Designing a minibinder against an Aequorivita sorting domain

The surface in question is a patch of beta strands and neighbouring loops on the secretion system C-terminal sorting domain-containing protein from Aequorivita. The binder is a helical miniprotein of 91 residues. Every structure and every verdict on binding below is computed, and none has been measured.

Target sequence: MADLAGVNDNALANFSLSPNPASGRVNINTTVAGEKHVVVYDVLGKQVINTTVAGNELNISSLKAGVYMVSVTQNKVSATKKLIVQ

Starting binder: SSLFDKLTDGMVRYFEAALEDEDPKELREDFRSMRDSFRDLLRENKIKREELEKIKTEVKKELKKEFKELSGEAEELLDEFWEYLFKAIEQ

Here is the predicted structure of the unmutated complex.
Amino acid sequence: MADLAGVNDNALANFSLSPNPASGRVNINTTVAGEKHVVVYDVLGKQVINTTVAGNELNISSLKAGVYMVSVTQNKVSATKKLIVQ
Amino acid sequence: SSLFDKLTDGMVRYFEAALEDEDPKELREDFRSMRDSFRDLLRENKIKREELEKIKTEVKKELKKEFKELSGEAEELLDEFWEYLFKAIEQ
């Protein structure tokens, strides 16, 4: 019973960004600890950040205020969430 | 691809992300942030009313593929979003 639930769990099932809105920095919260590959896109789909983070913190100080898509890949699983930067 | 395609795709992506949000109170804030970002982009690119009408038509078409029916609140927010943008590019 528990093994089926554990085997099917997605590393990004509880993926979240906090705070959102954010400025300067944002935490990328995932189920599994470890490195995350992070790509941030602007509203036209241009990559404005492409980096690997070892912990949970992403530096967004380079981003202008606006709406972005944050794509996270961890353990070959990918998910995307909207980020509002102030 | 063309500016029309980029704007249409961008709006679709962000509407889909916002509409997948389970928290209704955050949905209104999301739409306001999206409208402000797209307003600035539309003004910077001097998008005219006719062009925005075409973008709206294509975005609604694409959203229907993913969301067969939208909640009443989501429909209201979309109506407000479009009304705001049309007014904003006329100024």

On the target, the patch takes in strand residues G66, V67, Y68, M69, K82 and I84, and loop residues P21, D42, V43, L44 and Q86. Each step edits the binder and is compared with the template, the best design so far. The first template is the starting binder, which the prediction cannot place on the target with confidence.

Step 1. S37->D, in helix 2, has a negative predicted effect. The edit trades a small neutral hydroxyl for a negative charge, which is costly to bury without a partner. Neither version docks reliably, however, so contacts cannot explain the decline. The template keeps S37.

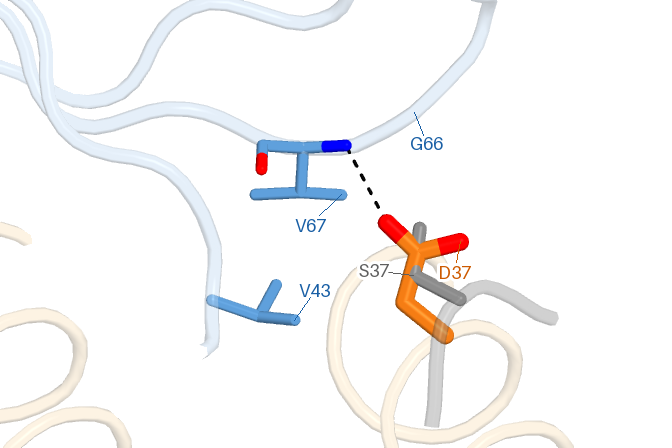
S37->D with target V43, G66 and V67, showing the old side chain in gray, the new one in orange and target residues in blue. Here and below, any dashes link polar atoms that lie close in one sampled model; the text follows the consensus of the predictions, so the two can differ.

Step 2. L7->F + Y14->K, both in helix 1, underperforms in silico and is dropped. One edit enlarges a hydrophobic side chain, and the other replaces an aromatic ring with a flexible, charged one. The binder's placement stays uncertain, and the effects of the two edits cannot be separated.

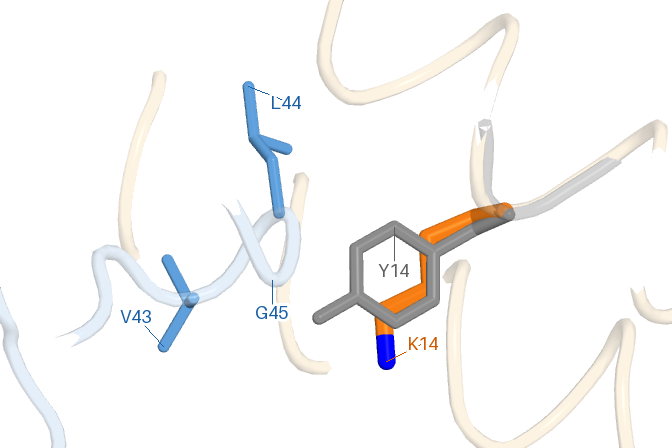
Y14->K with target V43, L44 and G45, the old binder laid onto the new pose.

Step 3. A18->W, in helix 1, makes a poorer predicted binder. Tryptophan offers much more surface than alanine but also needs much more room. Crowding is a possible cause, though there is no dependable pose in which to check it. A18 stays.

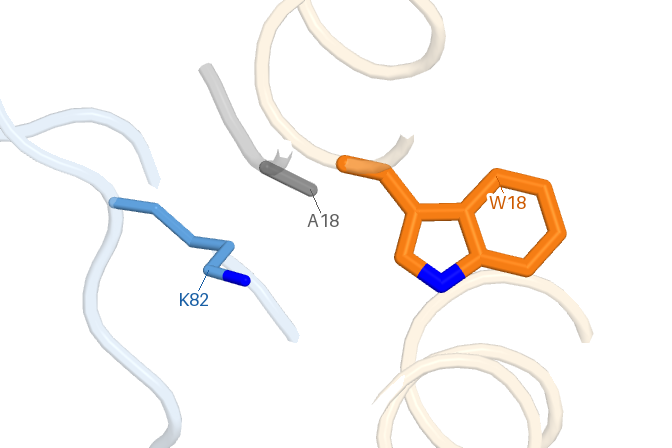
A18->W with target K82.

Step 4. E66->D, in helix 3, leaves predicted affinity about the same. The side chain shortens by one methylene and keeps its charge. The binder still finds no settled position, and the edit is not kept.

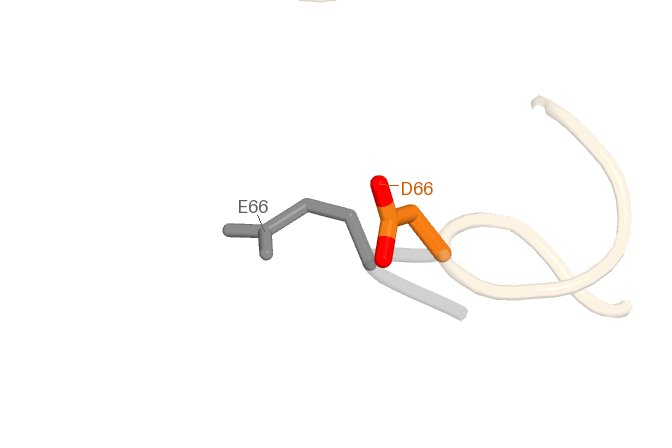
E66->D, with no target residue close enough to draw.

Step 5. With L7->I + M34->Q, in helices 1 and 2, predicted affinity decreases. Isoleucine branches closer to the backbone than leucine, and glutamine puts a polar amide in place of methionine's oily end. Either could matter, but the docking remains too uncertain to say. Both edits are discarded.

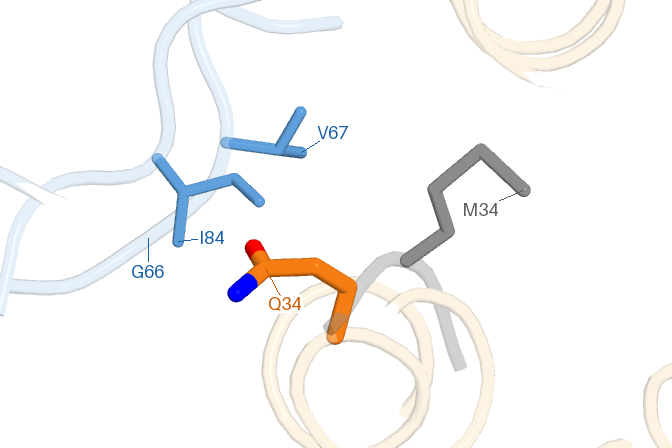
M34->Q with target G66, V67 and I84.

Step 6. Y14->F, in helix 1, outperforms the template in silico. The binder now docks confidently, with F14 nestled against target V43, V67, Y68, M69 and K82. These offer a largely nonpolar surface, since even lysine has a hydrocarbon stem. Only a hydroxyl has been removed, which suggests that tyrosine's polar tip was hard to accommodate there. This design becomes the template.

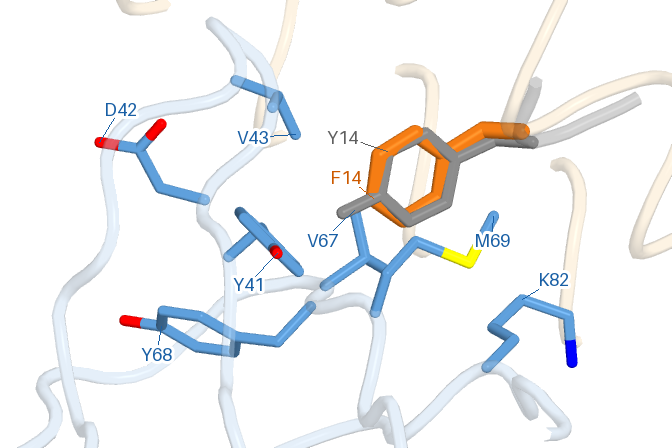
Y14->F with target V43, V67, Y68, M69 and K82.

Step 7. For D30->S + L41->A, both in helix 2, predicted affinity is much higher. D30 lay against target K82 and formed a salt bridge with it, whereas S30 makes a hydrogen bond to the same lysine. L41 touched target V43 and L44, and A41 touches only L44. Smaller side chains may let the helix sit more comfortably, although neither edit can be credited alone. Giving up a salt bridge need not hurt a design. Both edits enter the template.

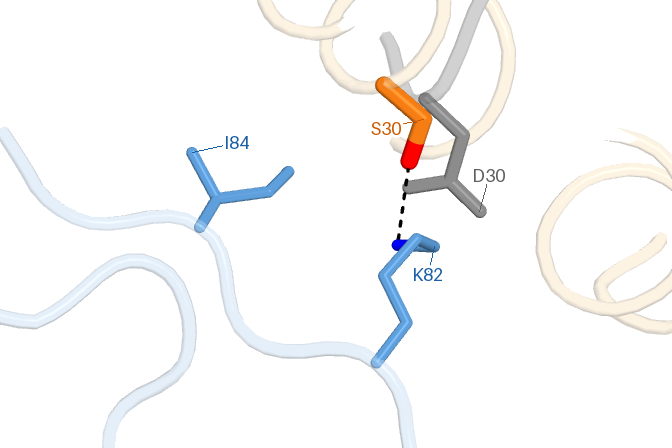
D30->S with target K82 and I84.

Step 8. F14->L, in helix 1, has a roughly neutral predicted effect. Leucine still reaches target V43, V67, M69 and K82 but loses Y68. Elsewhere, binder K6 comes to rest on target L44, and binder E22 forms a salt bridge with K82. A sizeable aliphatic side chain can apparently stand in for the ring, perhaps helped by those new contacts. The template retains F14.

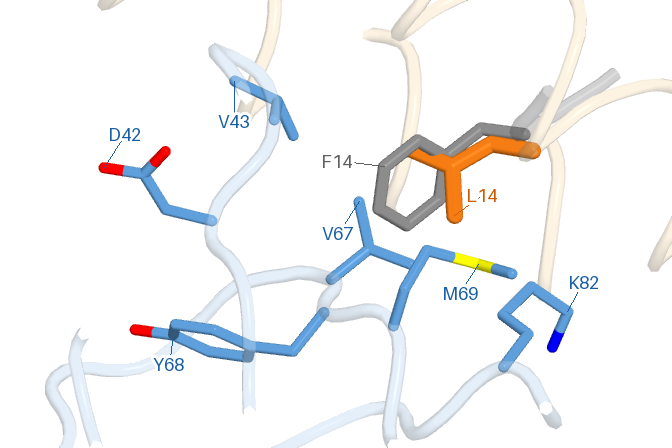
F14->L with target V43, V67, Y68, M69 and K82.

Step 9. A18->S, in helix 1, performs about as well as the template in silico. Alanine only grazed target K82, and serine donates or accepts hydrogen bonds readily enough to make one with it. The bond may merely replace one that each group would otherwise make with water. The edit is not carried forward.

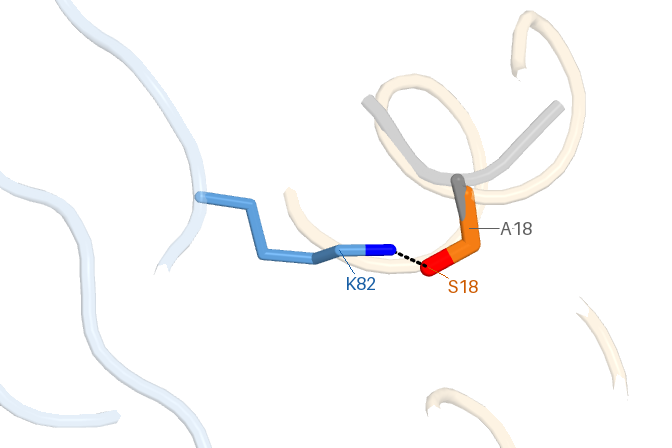
A18->S with target K82.

Step 10. F38->L, in helix 2, gives a far poorer predicted binder. Both side chains lie against target V43, so the contacts do not account for the drop. The broad ring may cover the valine better or help brace the binder's own helices. The substitution that was tolerated at position 14 is costly here, and F38 stays.

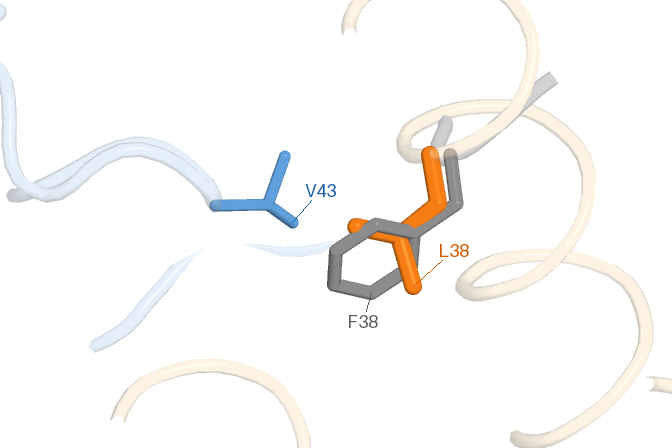
F38->L with target V43.

Step 11. With D5->E + S33->A, in helices 1 and 2, predicted affinity increases. Position 5 makes no lasting contact with the target in either form. Position 33 sits against target I84 before and after, and a methyl group plausibly suits that isoleucine better than a hydroxyl does. Binder E22 also gains a salt bridge with target K82. Both new residues favor helix formation more than the old ones, so either edit could contribute. The pair joins the template.

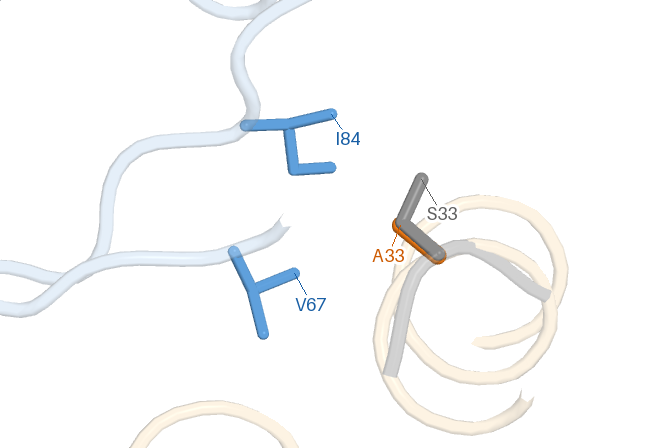
S33->A with target V67 and I84.

Step 12. The predicted effect of M34->A + F86->E, in helices 2 and 4, is negative. A34 still meets target V67, as methionine did, and position 86 has no stable contact with the target either way. Binder F14, however, loses target V43, Y68 and M69. New contacts appear, from binder A17 to target M69 and from binder A18 and S30 to K82, suggesting a shifted interface. Methionine may help position F14, though a charge at 86 could also disturb the fold. The template is unchanged.

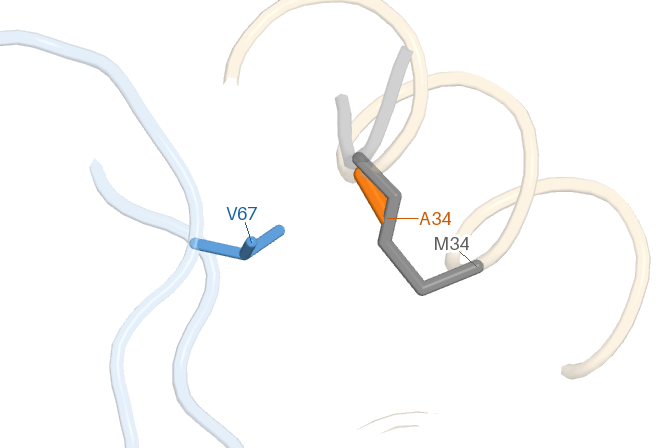
M34->A with target V67.

Step 13. R13->V + A18->L, both in helix 1, underperforms by a wide margin in silico. The long arginine rested on target M69, but valine falls short of it. Leucine, despite its size, loses alanine's slight contact with target K82. Binder F14 and E22 also part from K82, and binder M34 from target V67. Lost reach at 13, added bulk at 18, or both may unseat the helix. Neither edit is kept.

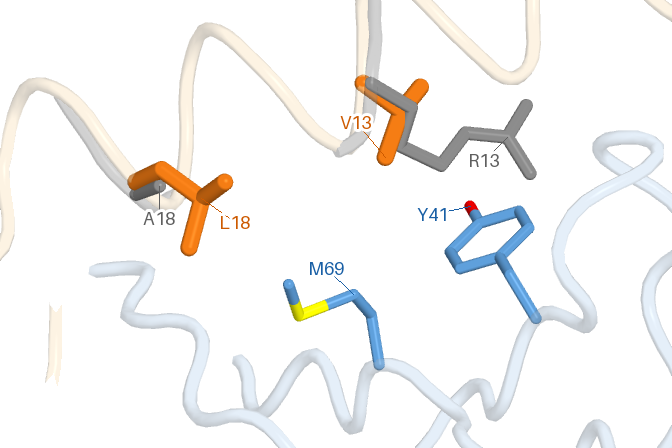
R13->V + A18->L with target Y41 and M69, the old binder laid onto the new pose.

Step 14. For E29->A + M34->A, both in helix 2, predicted affinity is lower. E29 lay against target P21, whereas A29 only brushes I84, and the contact between position 34 and target V67 becomes marginal. Binder F14 again loses target V43, Y68 and M69. Step 12 shares both M34->A and this loss, which strengthens the inference that methionine supports F14, although the edit is never tested alone. The pair is set aside.

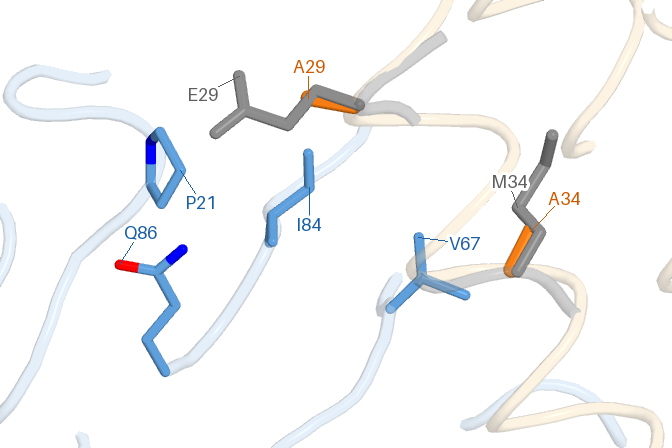
E29->A + M34->A with target P21, V67, I84 and Q86.

Step 15. D9->N, in helix 1, makes little difference to predicted affinity. The edit removes a charge while preserving size. Neither residue engages the target consistently, which fits the flat result. D9 remains in the template.

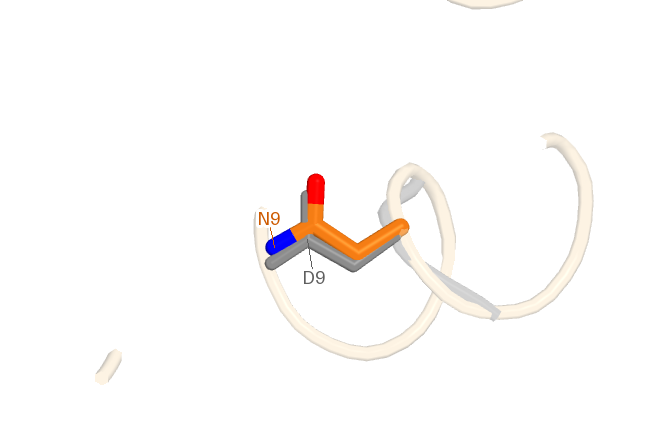
D9->N, with no target residue near enough to show.

Step 16. E66->D, in helix 3, is tried on the current template, and the predicted effect is again negligible. With the binder docked, position 66 can be seen to lie away from the interface, where the length of an acidic side chain should matter little. E66 stays.

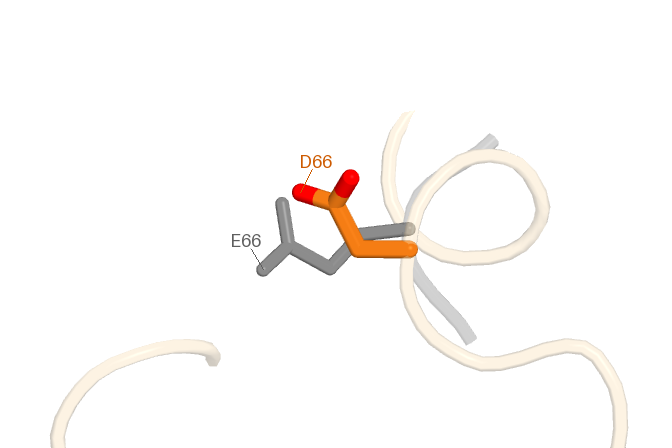
E66->D, with no target residue in drawing range.

Step 17. With K6->W + S37->Y, in helices 1 and 2, predicted affinity decreases sharply. K6 only skimmed target V43 and L44, while S37 made a hydrogen bond to the backbone of target V67. With the two aromatic residues in place, the binder can no longer be positioned reliably. Reaching a backbone with serine requires a close approach, probably leaving little room for tyrosine, but tryptophan may also interfere. Both edits are rejected.

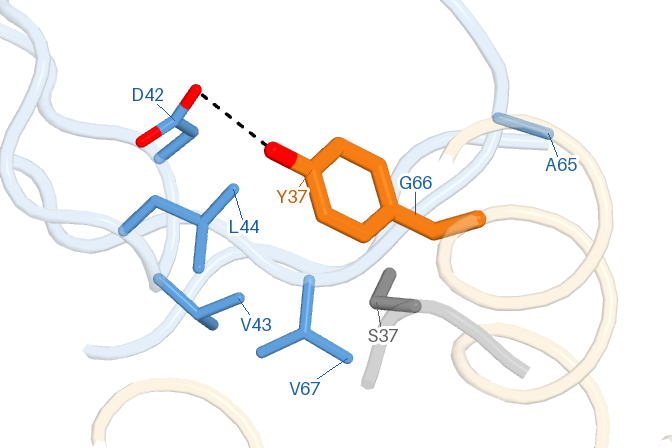
S37->Y with target V43, L44, G66 and V67.

Step 18. F14->V + F38->I, in helices 1 and 2, is a much poorer predicted binder. V14 retains only target V67 from the broad patch that phenylalanine covered, and I38 makes just glancing contact with target V43. Binder E22 loses its salt bridge with target K82, and binder E29 leaves target P21. These smaller, beta-branched side chains probably underfill the interface, though their separate costs are unknown. The template stands.

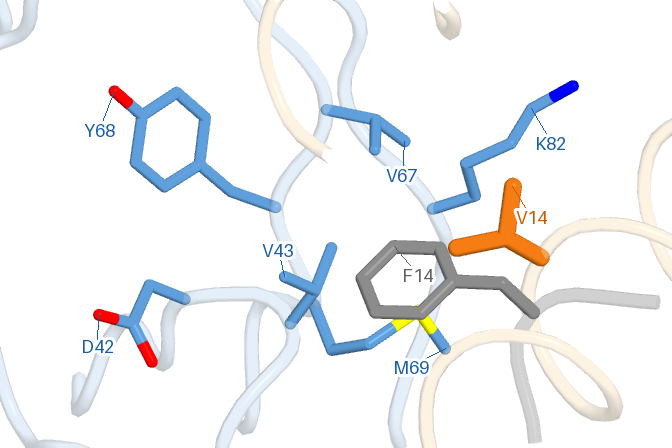
F14->V with target V43, V67, Y68, M69 and K82.

The best design overall is the template from step 11, carrying D5->E + Y14->F + D30->S + S33->A + L41->A. It has a confidently modelled interface, and its predicted affinity is far higher than that of the starting binder.

Final binder: SSLFEKLTDGMVRFFEAALEDEDPKELRESFRAMRDSFRDALRENKIKREELEKIKTEVKKELKKEFKELSGEAEELLDEFWEYLFKAIEQ

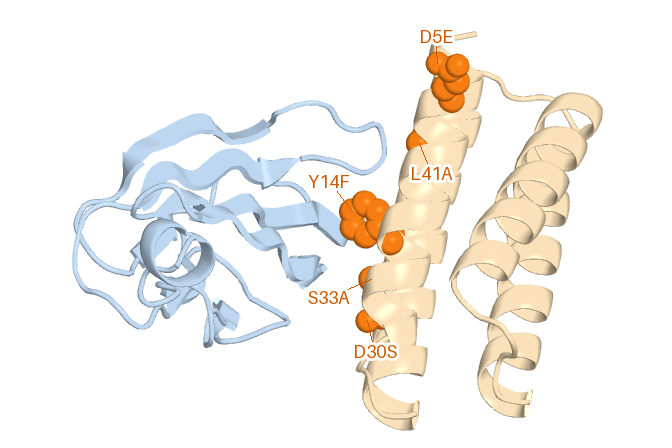
The whole final complex, with the target pale blue, the binder pale orange and side chains that differ from the start as orange spheres.

For this target, the predictions favor a hydrophobic centre presented by helices 1 and 2. Binder position 14 needs a large nonpolar side chain, phenylalanine or leucine, to cover target V43, V67, M69 and K82. Position 38 does best with phenylalanine against target V43, and methionine at 34 appears to support the arrangement from its seat on target V67.

Around that centre, the favored design uses small residues: S37 bonding to the backbone of target V67, S30 bonding to K82, A33 against I84 and A41 beside L44. Binder A17 and E22 also meet target K82, the latter through a salt bridge. Longer side chains complete the rim, with binder L7 on target L44, R13 on M69 and E29 on P21. Much of this evidence comes from paired edits, so individual preferences are tentative.

The predictions argue against a polar or short side chain at 14, a smaller one at 34 or 38, bulk at 18, and acidic or bulky replacements at 37. They offer little reward for conservative edits away from the interface, or for an extra hydrogen bond to target K82 from position 18.